Nanobody substitutions against a frog CARD protein

An aspartate on one of the target's helices sat at the center of this site, with several nanobody side chains gathered around it. The target was a CARD domain-containing protein from the frog group Hyloidea, possibly just one domain of it. All structures and binding outcomes here were computed, and none came from an assay.

Target sequence: MGNKARGELKGFRLQLVERCSEPLIKGLIDELIDEKILSDAEMETIIQGNALRADKCRLLIDIVIGKGDKSCNKLLQKIREKDPALSEDLGITDNPKNNNNSTLDLIGSSEPQSFFMA

Starting nanobody: QVQLVESGGGLVQAGGSLRLACIASGRTSGVKVMAWFRQAPGKEREFVAAIVLETDGEYYGESVKGRFTISRDNAKNTVYLQMNRLKPEDTAVYFCAAASDIVRITRSADAYTFWGQGTQVTVSS

The two are predicted to dock like this:
């Protein structure tokens, strides 16, 4: 079992804590319960044990990190599915297909002609 | 298997500061959370602060948020509690605790397997 997703989630932790909305946090919890990664008791701890949105997000991420790389990968996947705009902003991508827009933009397309060469 | 030893308690005037330390020894590789609890006479044990060792995630009880800071020194297996702007209501025995899992009740004493013997903090007015 690798640590790739766990390392990635640790790297995104600060920005996720700052930017995850309350609806996103609750939606992610619902998905992870459905996947049997979180228990109802863990959901109650996250939601009811923490009044602030940021603390809820911190604890969600920390619990998932403690459950291992597969759980971290699933959380990253669900973030991409539920909030694609946030995922794009933070660089949370489903490599190996992450490349086409960033590389092509550097290559200098005719719009704005400056860089579809990279 | 894990031994926790607190130090740094004592008598301090209201408005003052103290820094508690908790040194962990033994089989510490499985410890994932370290926390501080406190117990005043005649009261139940109260959650003060916790730190998740993998992420350095910090969690605070409402009565101490903004005044206390939990931190750690990986090189010395030590967790600290910096207590600022102390009030007489902070008077208690402070216990270091540790857990091998981030459980659903990290703010509950029942989640923690290993405990220190406690150090007295007395805040006089």
């Amino acid at each position: 079992m690798g640590n790739k997703a766990r390392g990635e989630l640790k790297g995104f932790r600060l920005q996720l804590v700052e930017r995850c909305s309350e609806p996103l946090i609750k939606g992610l919890i619902d998905e992870l319960i459905d996947e049997k990664i979180l228990s109802d008791a863990e959901m109650e701890t996250i939601i009811q044990g923490n009044a602030l949105r940021a603390d809820k997000c911190r604890l969600l991420i920390d619990i998932v990190i403690g459950k291992g790389d597969k759980s971290c990968n699933k959380l990253l996947q669900k973030i991409r599915e539920k909030d694609p705009a946030l995922s794009e902003d933070l660089g949370i991508t489903d490599n190996p297909k992450n490349n086409n827009n960033s590389t092509l933009d550097l290559i200098g397309s005719s719009e704005p002609q400056s860089f579809f060469m990279a | 298997q894990v031994q926790l030893v607190e130090s740094g308690g004592g008598l301090v005037q209201a408005g003052g500061s103290l820094r508690l330390a908790c040194i962990a020894s033994g089989r510490t590789s499985g410890v994932k959370v370290m926390a501080w609890f406190r117990q005043a006479p005649g009261k139940e044990r109260e959650f003060v602060a916790a730190i998740v060792l993998e992420t350095d995630g910090e969690y605070y009880g409402e009565s101490v948020k903004g005044r206390f800071t939990i931190s750690r020194d990986n090189a010395k297996n030590t967790v600290y509690l910096q207590m600022n702007r102390l009030k007489p209501e902070d008077t208690a025995v402070y216990f270091c605790a540790a857990a091998s899992d981030i459980v659903r009740i990290t703010r509950s004493a029942d989640a923690y397997t290993f405990w220190g013997q406690g150090t007295q903090v007395t805040v006089s007015s």

Numbering runs sequentially along each chain, without an antibody scheme. The aspartate was target D62, flanked by hydrophobic L59, I63 and I65, with basic R6, K10, R13 and R58 nearby. The binder reached this surface mainly through CDR2 and CDR3. Each candidate was made from, and compared with, the best design so far, called the parent. All substitutions were in the binder.

1. The substitution was T to V at position 55 in CDR2, where threonine packed against target R13, D62 and I65 and hydrogen-bonded to D62. The candidate was a poorer predicted binder and was dropped. It had no reliable pose. Valine nearly matches threonine in shape but lacks the hydroxyl, so the bond to D62 probably mattered.

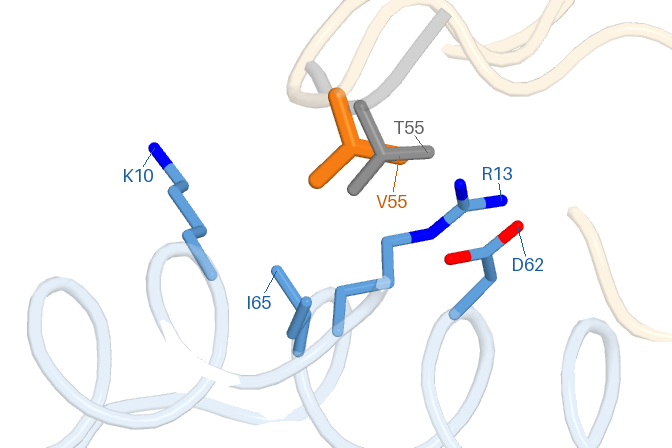
T to V at binder position 55 near target K10, R13, D62 and I65, with the old side chain gray, the new one orange and target residues blue. These views use one predicted model apiece and draw its polar contacts as dashes; the text follows the consensus of the predictions, so the two can differ.

2. This candidate combined E to Y at position 54 with Y to N at position 59, both in CDR2. E54 formed salt bridges with target R6 and K10 and packed on K10 and I65. Y59 lay against target R58 and L59, hydrogen-bonding to their backbone and to D62. The predicted effect was negative, and the parent stayed. No dependable pose emerged, and losing either the charge or the ring at 59 could have been responsible.

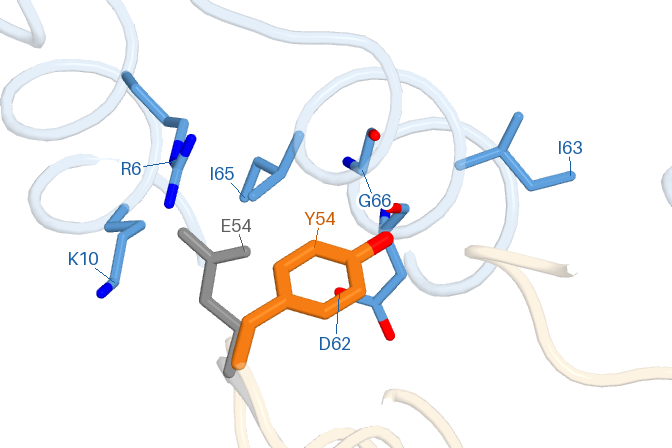
E to Y at position 54, overlaid on the parent's pose near target R6, K10 and I65.

3. G to Q at position 57 in CDR2 came with R to L at position 107 in CDR3. G57 only grazed target R13 and D62, while R107 hydrogen-bonded to target N50 and the backbone of G49. The pair was expected to give a weaker binder and was discarded. Its placement was uncertain. Leucine cannot make arginine's side-chain hydrogen bonds, and glutamine may have crowded CDR2, but the effects could not be separated.

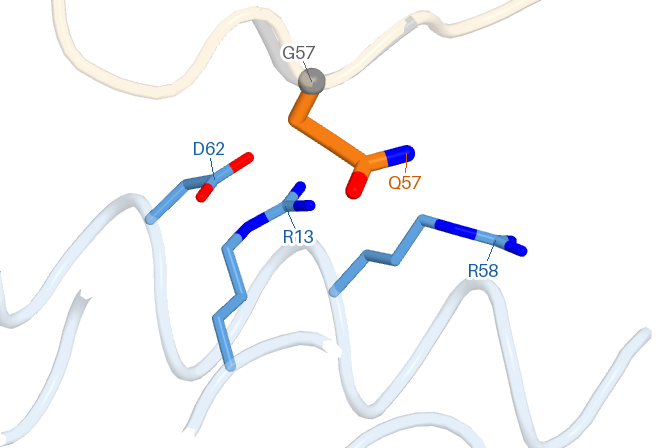
G to Q at position 57, overlaid on the parent's pose near target R13, R58 and D62.

4. Next came G to W at position 57 and Y to H at position 59. The glycine skimmed target R13 and D62, and the tyrosine contacted R58, L59 and D62. This was a poorer predicted binder, so it was not kept. It found no convincing pose. Tryptophan's bulk or histidine's smaller, more polar ring might have disturbed the fit.

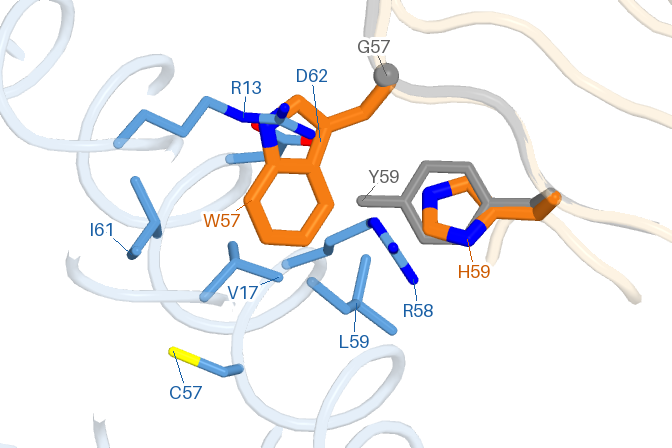
G to W at position 57 and Y to H at position 59, overlaid on the parent's pose near target R13, R58, L59 and D62.

5. V to K at position 52 replaced a CDR2 side chain that packed against target D62. A weaker binder was expected, and valine stayed. The complex could not be modelled with confidence. Lysine beside aspartate looks attractive, but a long, charged side chain may not have fitted where compact valine sat.

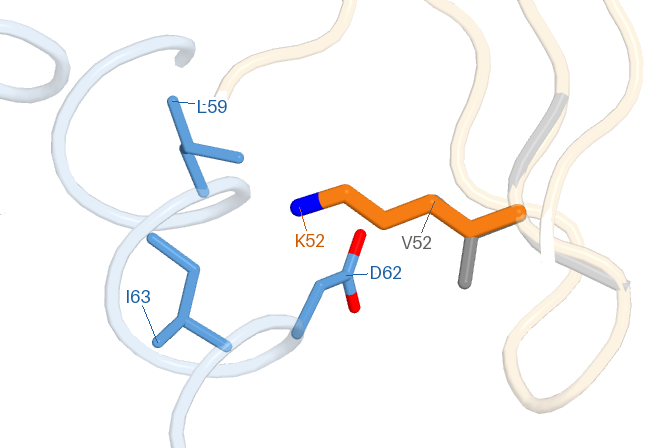
V to K at position 52, overlaid on the parent's pose near target L59, D62 and I63.

6. The substitutions were K to Y at position 32 in CDR1 and T to M at position 106 in CDR3. K32 brushed target G66, and T106 had no consistent target contact. Predicted binding was about unchanged, and the parent was retained. The pose shifted, leaving Y32 without a stable contact and M106 just reaching target L59. Neither larger side chain appeared to add much packing in this arrangement.

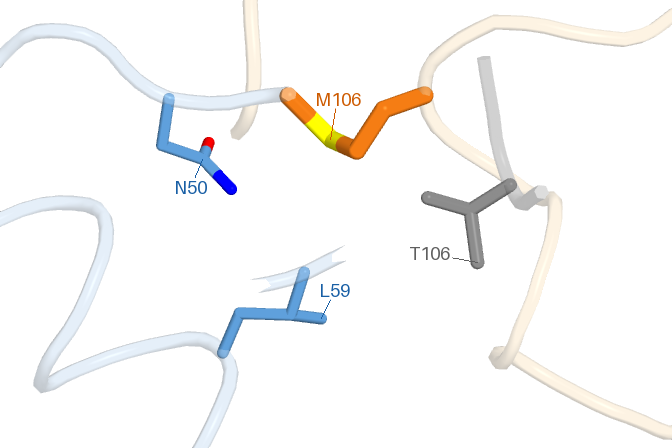
T to M at position 106 near target N50 and L59, with the parent overlaid on the new pose.

7. T to F at position 55 replaced the threonine that bonded to target D62 and packed between R13 and I65. The predicted effect was negative, and the substitution was dropped. No trustworthy pose remained. Like valine, phenylalanine offered the aspartate no hydrogen bond, and it also needed more room.

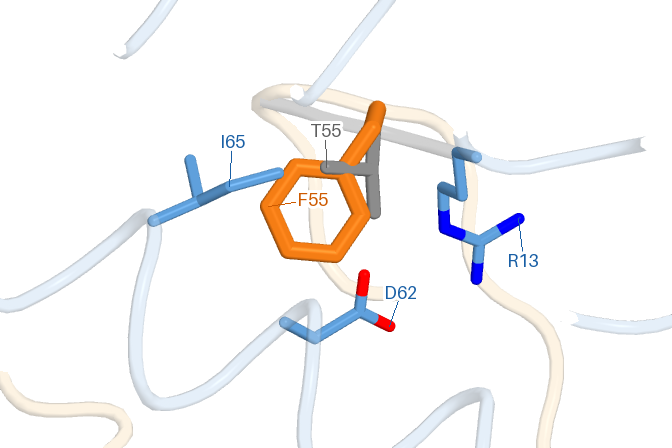
T to F at position 55, overlaid on the parent's pose near target R13, D62 and I65.

8. A to D at position 109 altered a CDR3 residue with no lasting target contact. The predicted effect was neutral, so alanine stayed. Although the pose moved, D109 made no regular contact either, which suggested that the new charge had no partner.

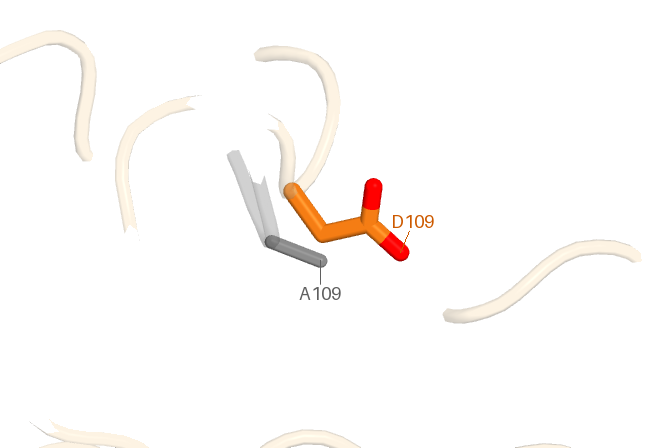
A to D at position 109, with no target residue close enough to draw.

9. T to H at position 55 again changed the residue touching target R13, D62 and I65. The result was a poorer predicted binder, which was set aside. Its pose was unreliable. Histidine can donate a hydrogen bond, so together with valine and phenylalanine this suggested that the position needed both small size and a well-placed hydroxyl.

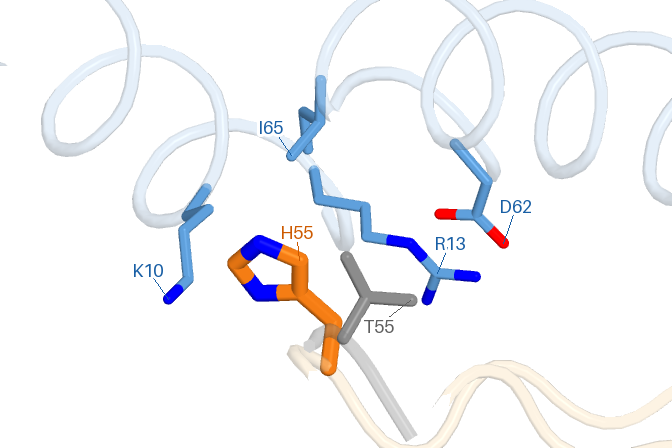
T to H at position 55, overlaid on the parent's pose near target K10, R13, D62 and I65.

10. G to T at position 57 was paired with Y to F at position 59. G57 lightly touched target R13 and D62, while Y59 packed on R58 and L59 and bonded to their backbone and to D62. This candidate was expected to be a weaker binder and was not adopted. It lacked a credible pose, and this comparison alone could not distinguish the added branch at 57 from the missing hydroxyl at 59.

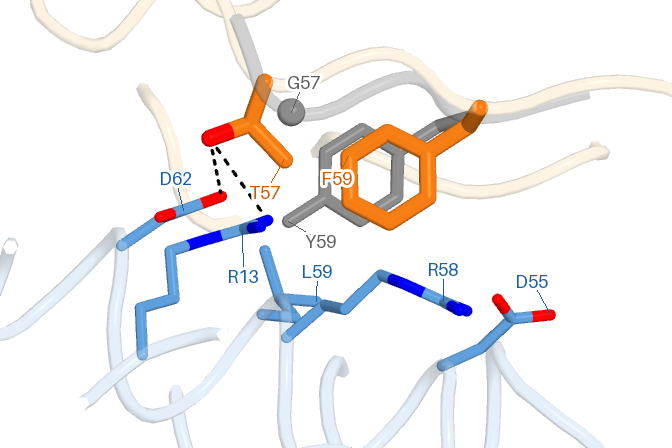
G to T at position 57 and Y to F at position 59 near target R13, R58, L59 and D62.

11. In CDR3, I to Q at position 102 accompanied R to E at position 104. I102 packed on target D62 and I63. R104 rested against A41 and E42, and its backbone hydrogen-bonded to T45. The predicted effect was negative, leaving the parent in place. No pose was well supported. Plausible causes were a polar group against I63, a negative charge beside E42, or both.

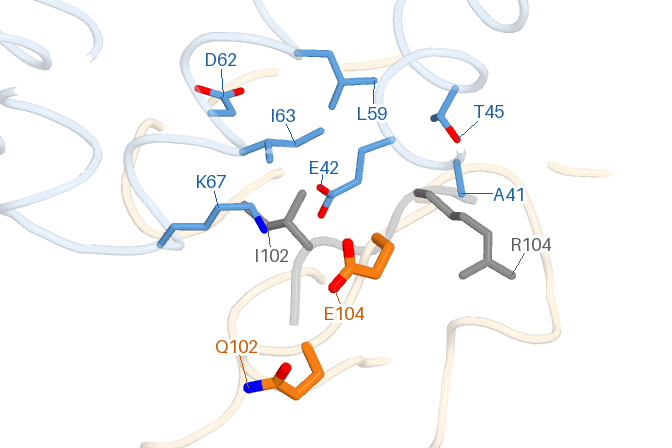
I to Q at position 102 and R to E at position 104, overlaid on the parent's pose near target A41, E42, T45, D62 and I63.

12. G to F at position 57 was tried alone, replacing the glycine that just reached target R13 and D62. It gave a poorer predicted binder and was discarded. The pose was again uncertain. Every replacement at 57 so far had accompanied a predicted loss, and this isolated one suggested that the loop needed glycine's small size or backbone freedom.

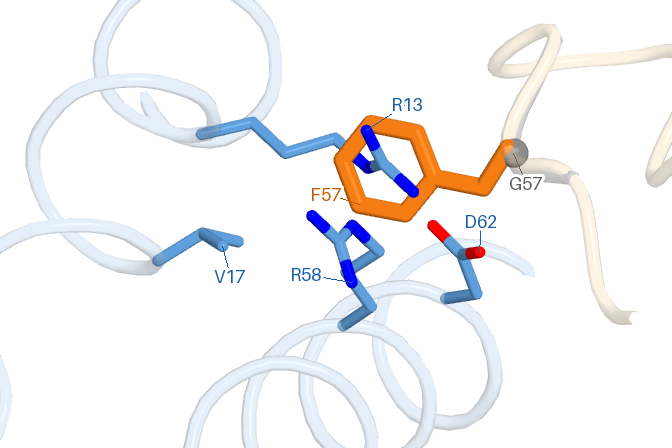
G to F at position 57, overlaid on the parent's pose near target R13, R58 and D62.

13. Y to F at position 59 was combined with S to G at position 108 in CDR3. Y59 packed on target R58 and L59 and hydrogen-bonded to their backbone and to D62, whereas S108 had no steady contact. The candidate was a better predicted binder and became the parent. F59 kept the packing without the hydrogen bonds, and G108 still made no regular contact. The tyrosine hydroxyl thus seemed dispensable, pointing toward position 57 as the trouble in candidate 10. The contacts did not explain the gain, and neither substitution could be credited alone.

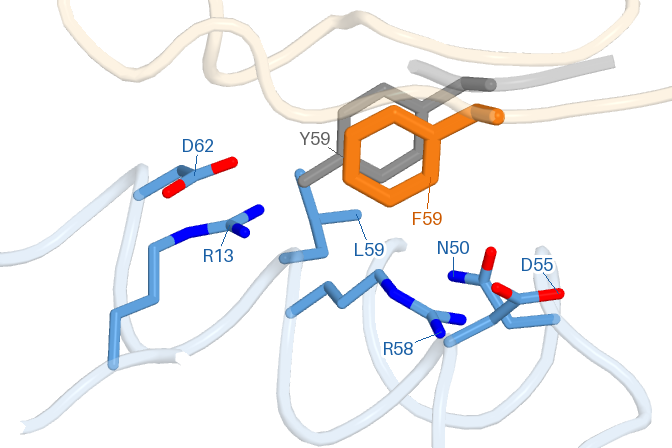
Y to F at position 59 near target R58, L59 and D62.

14. The substitutions were G to S at position 57, which grazed target R13 and D62, and T to I at position 106, which had no consistent contact. The predicted effect was strongly negative, and neither was kept. No reliable pose was found. Even serine may have been too much for position 57, although isoleucine could have contributed.

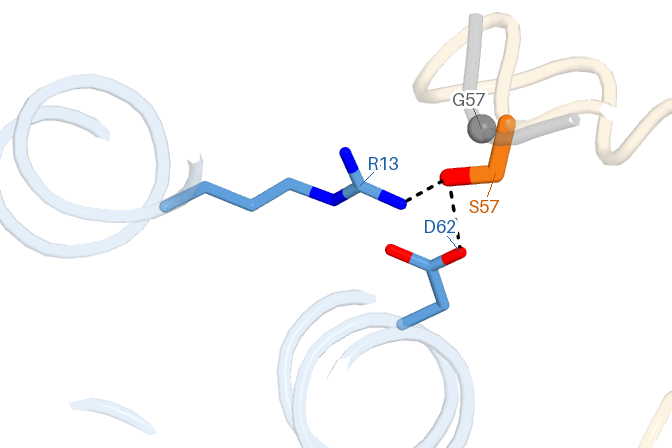
G to S at position 57 near target R13 and D62.

15. K to Y at position 32 came with Y to N at position 112 in CDR3. Neither old residue held a steady target contact in this parent. The candidate was expected to be a stronger binder, and both substitutions were carried forward. In a shifted pose, Y32 packed on target I65 and G66 and hydrogen-bonded to the backbone of D62 and G66. Binder M34, L53 and N77 also gained packing against F115 in the target's tail, while N112 made no stable contact. The tyrosine's fit was a plausible contributor, but it had made no such contacts in candidate 6, so N112 or the changed parent may have enabled them.

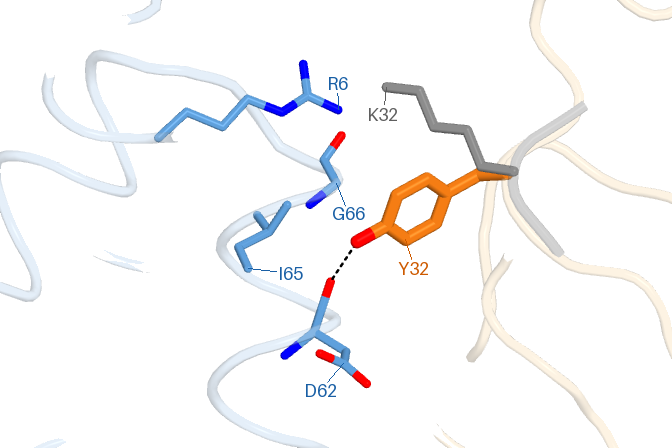
K to Y at position 32 near target D62, I65 and G66, with the parent overlaid on the new pose.

16. T to I at position 28 changed a CDR1 residue that brushed target F115. Predicted binding stayed about level, and threonine was retained. I28 packed against target F116, a reasonable hydrophobic pairing that apparently added little.

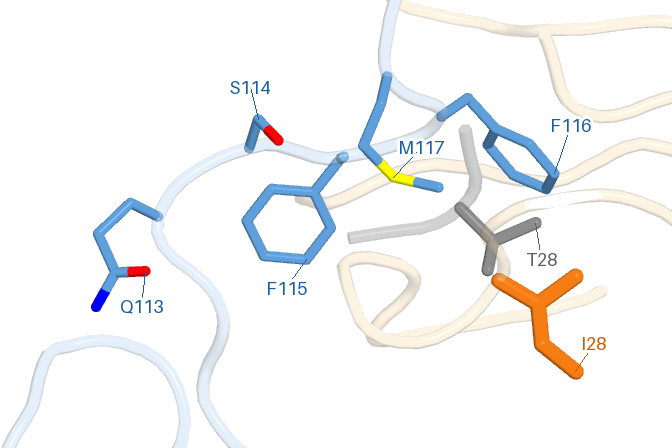
T to I at position 28 near target F115 and F116.

17. T to M at position 106 was tried alone, on a parent whose threonine only just touched target T45. This was a far better predicted binder and became the new parent. M106 packed on target T45 and L59. Binder R107 gained a hydrogen bond to the backbone of target A41, while I102 lost its packing on D62. Methionine's long, flexible side chain probably filled space that threonine could not. Its payoff seemed to depend on the surrounding design, since candidate 6 had carried it without benefit and branched isoleucine had appeared only in a pair with a predicted loss.

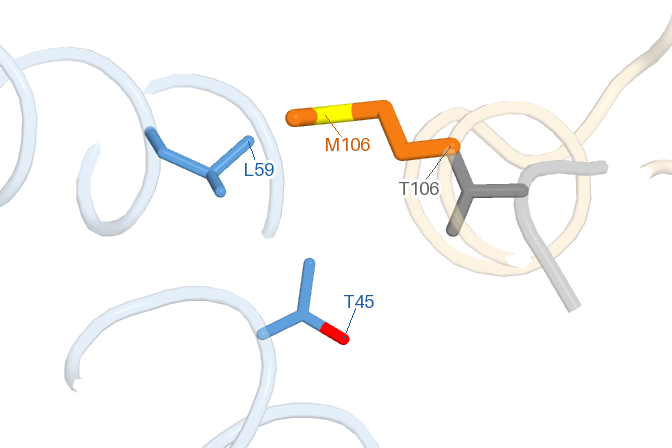
T to M at position 106 near target T45 and L59.

18. L to V at position 53 shortened a CDR2 residue that packed on target F115 and F116. The predicted effect was roughly neutral, and leucine stayed. V53 had no steady target contact, which suggested that this particular packing was not essential.

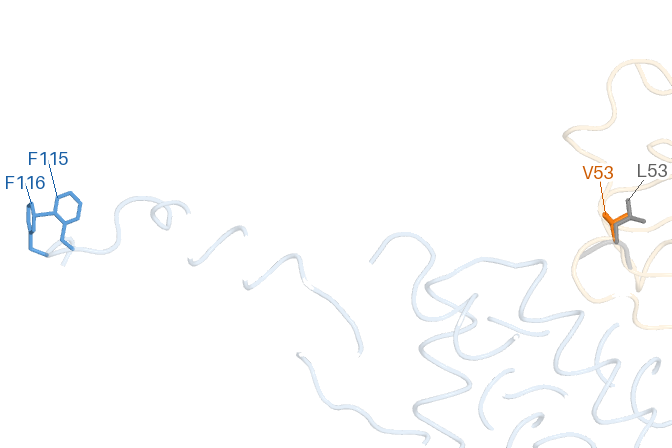
L to V at position 53 near target F115 and F116.

Candidate 17 was the best overall, a far better predicted binder than the starting design, with a confidently modelled interface. It carried Y32, F59, M106, G108 and N112.

Final sequence: QVQLVESGGGLVQAGGSLRLACIASGRTSGVYVMAWFRQAPGKEREFVAAIVLETDGEFYGESVKGRFTISRDNAKNTVYLQMNRLKPEDTAVYFCAAASDIVRIMRGADANTFWGQGTQVTVSS

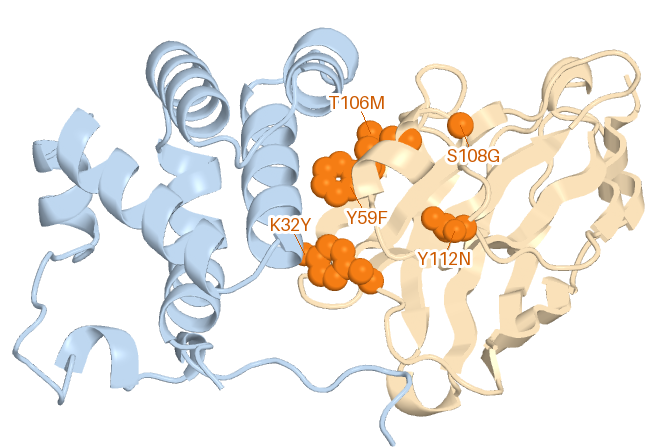
The whole final complex, with the target pale blue, the binder pale orange and side chains that differ from the start as orange spheres.

For this target, the predictions favored a close-fitting CDR2 around D62, with compact valine at binder position 52, threonine's hydroxyl at 55 and glycine at 57. An aromatic ring at 59 suited target R58 and L59 without needing a hydroxyl. Glutamate at 54 complemented target R6, though it was never replaced alone.

Around that core, the models favored methionine at binder position 106 against target T45 and L59 and, in the shifted pose, tyrosine at 32 against I65 and G66. Binder I102 and V103 covered target I63, and R107 formed a salt bridge with E44. Target F115 and F116 packed against CDR1, CDR2 and framework residues, but adding or removing contact at 28 or 53 made little predicted difference.

The predictions argued against lysine at 52, replacing T55 or adding a side chain at 57. On weaker evidence from paired substitutions, they also discouraged losing the charge at 54 or 107, a smaller polar residue at 59, a polar residue at 102 and an acid at 104 beside target E42.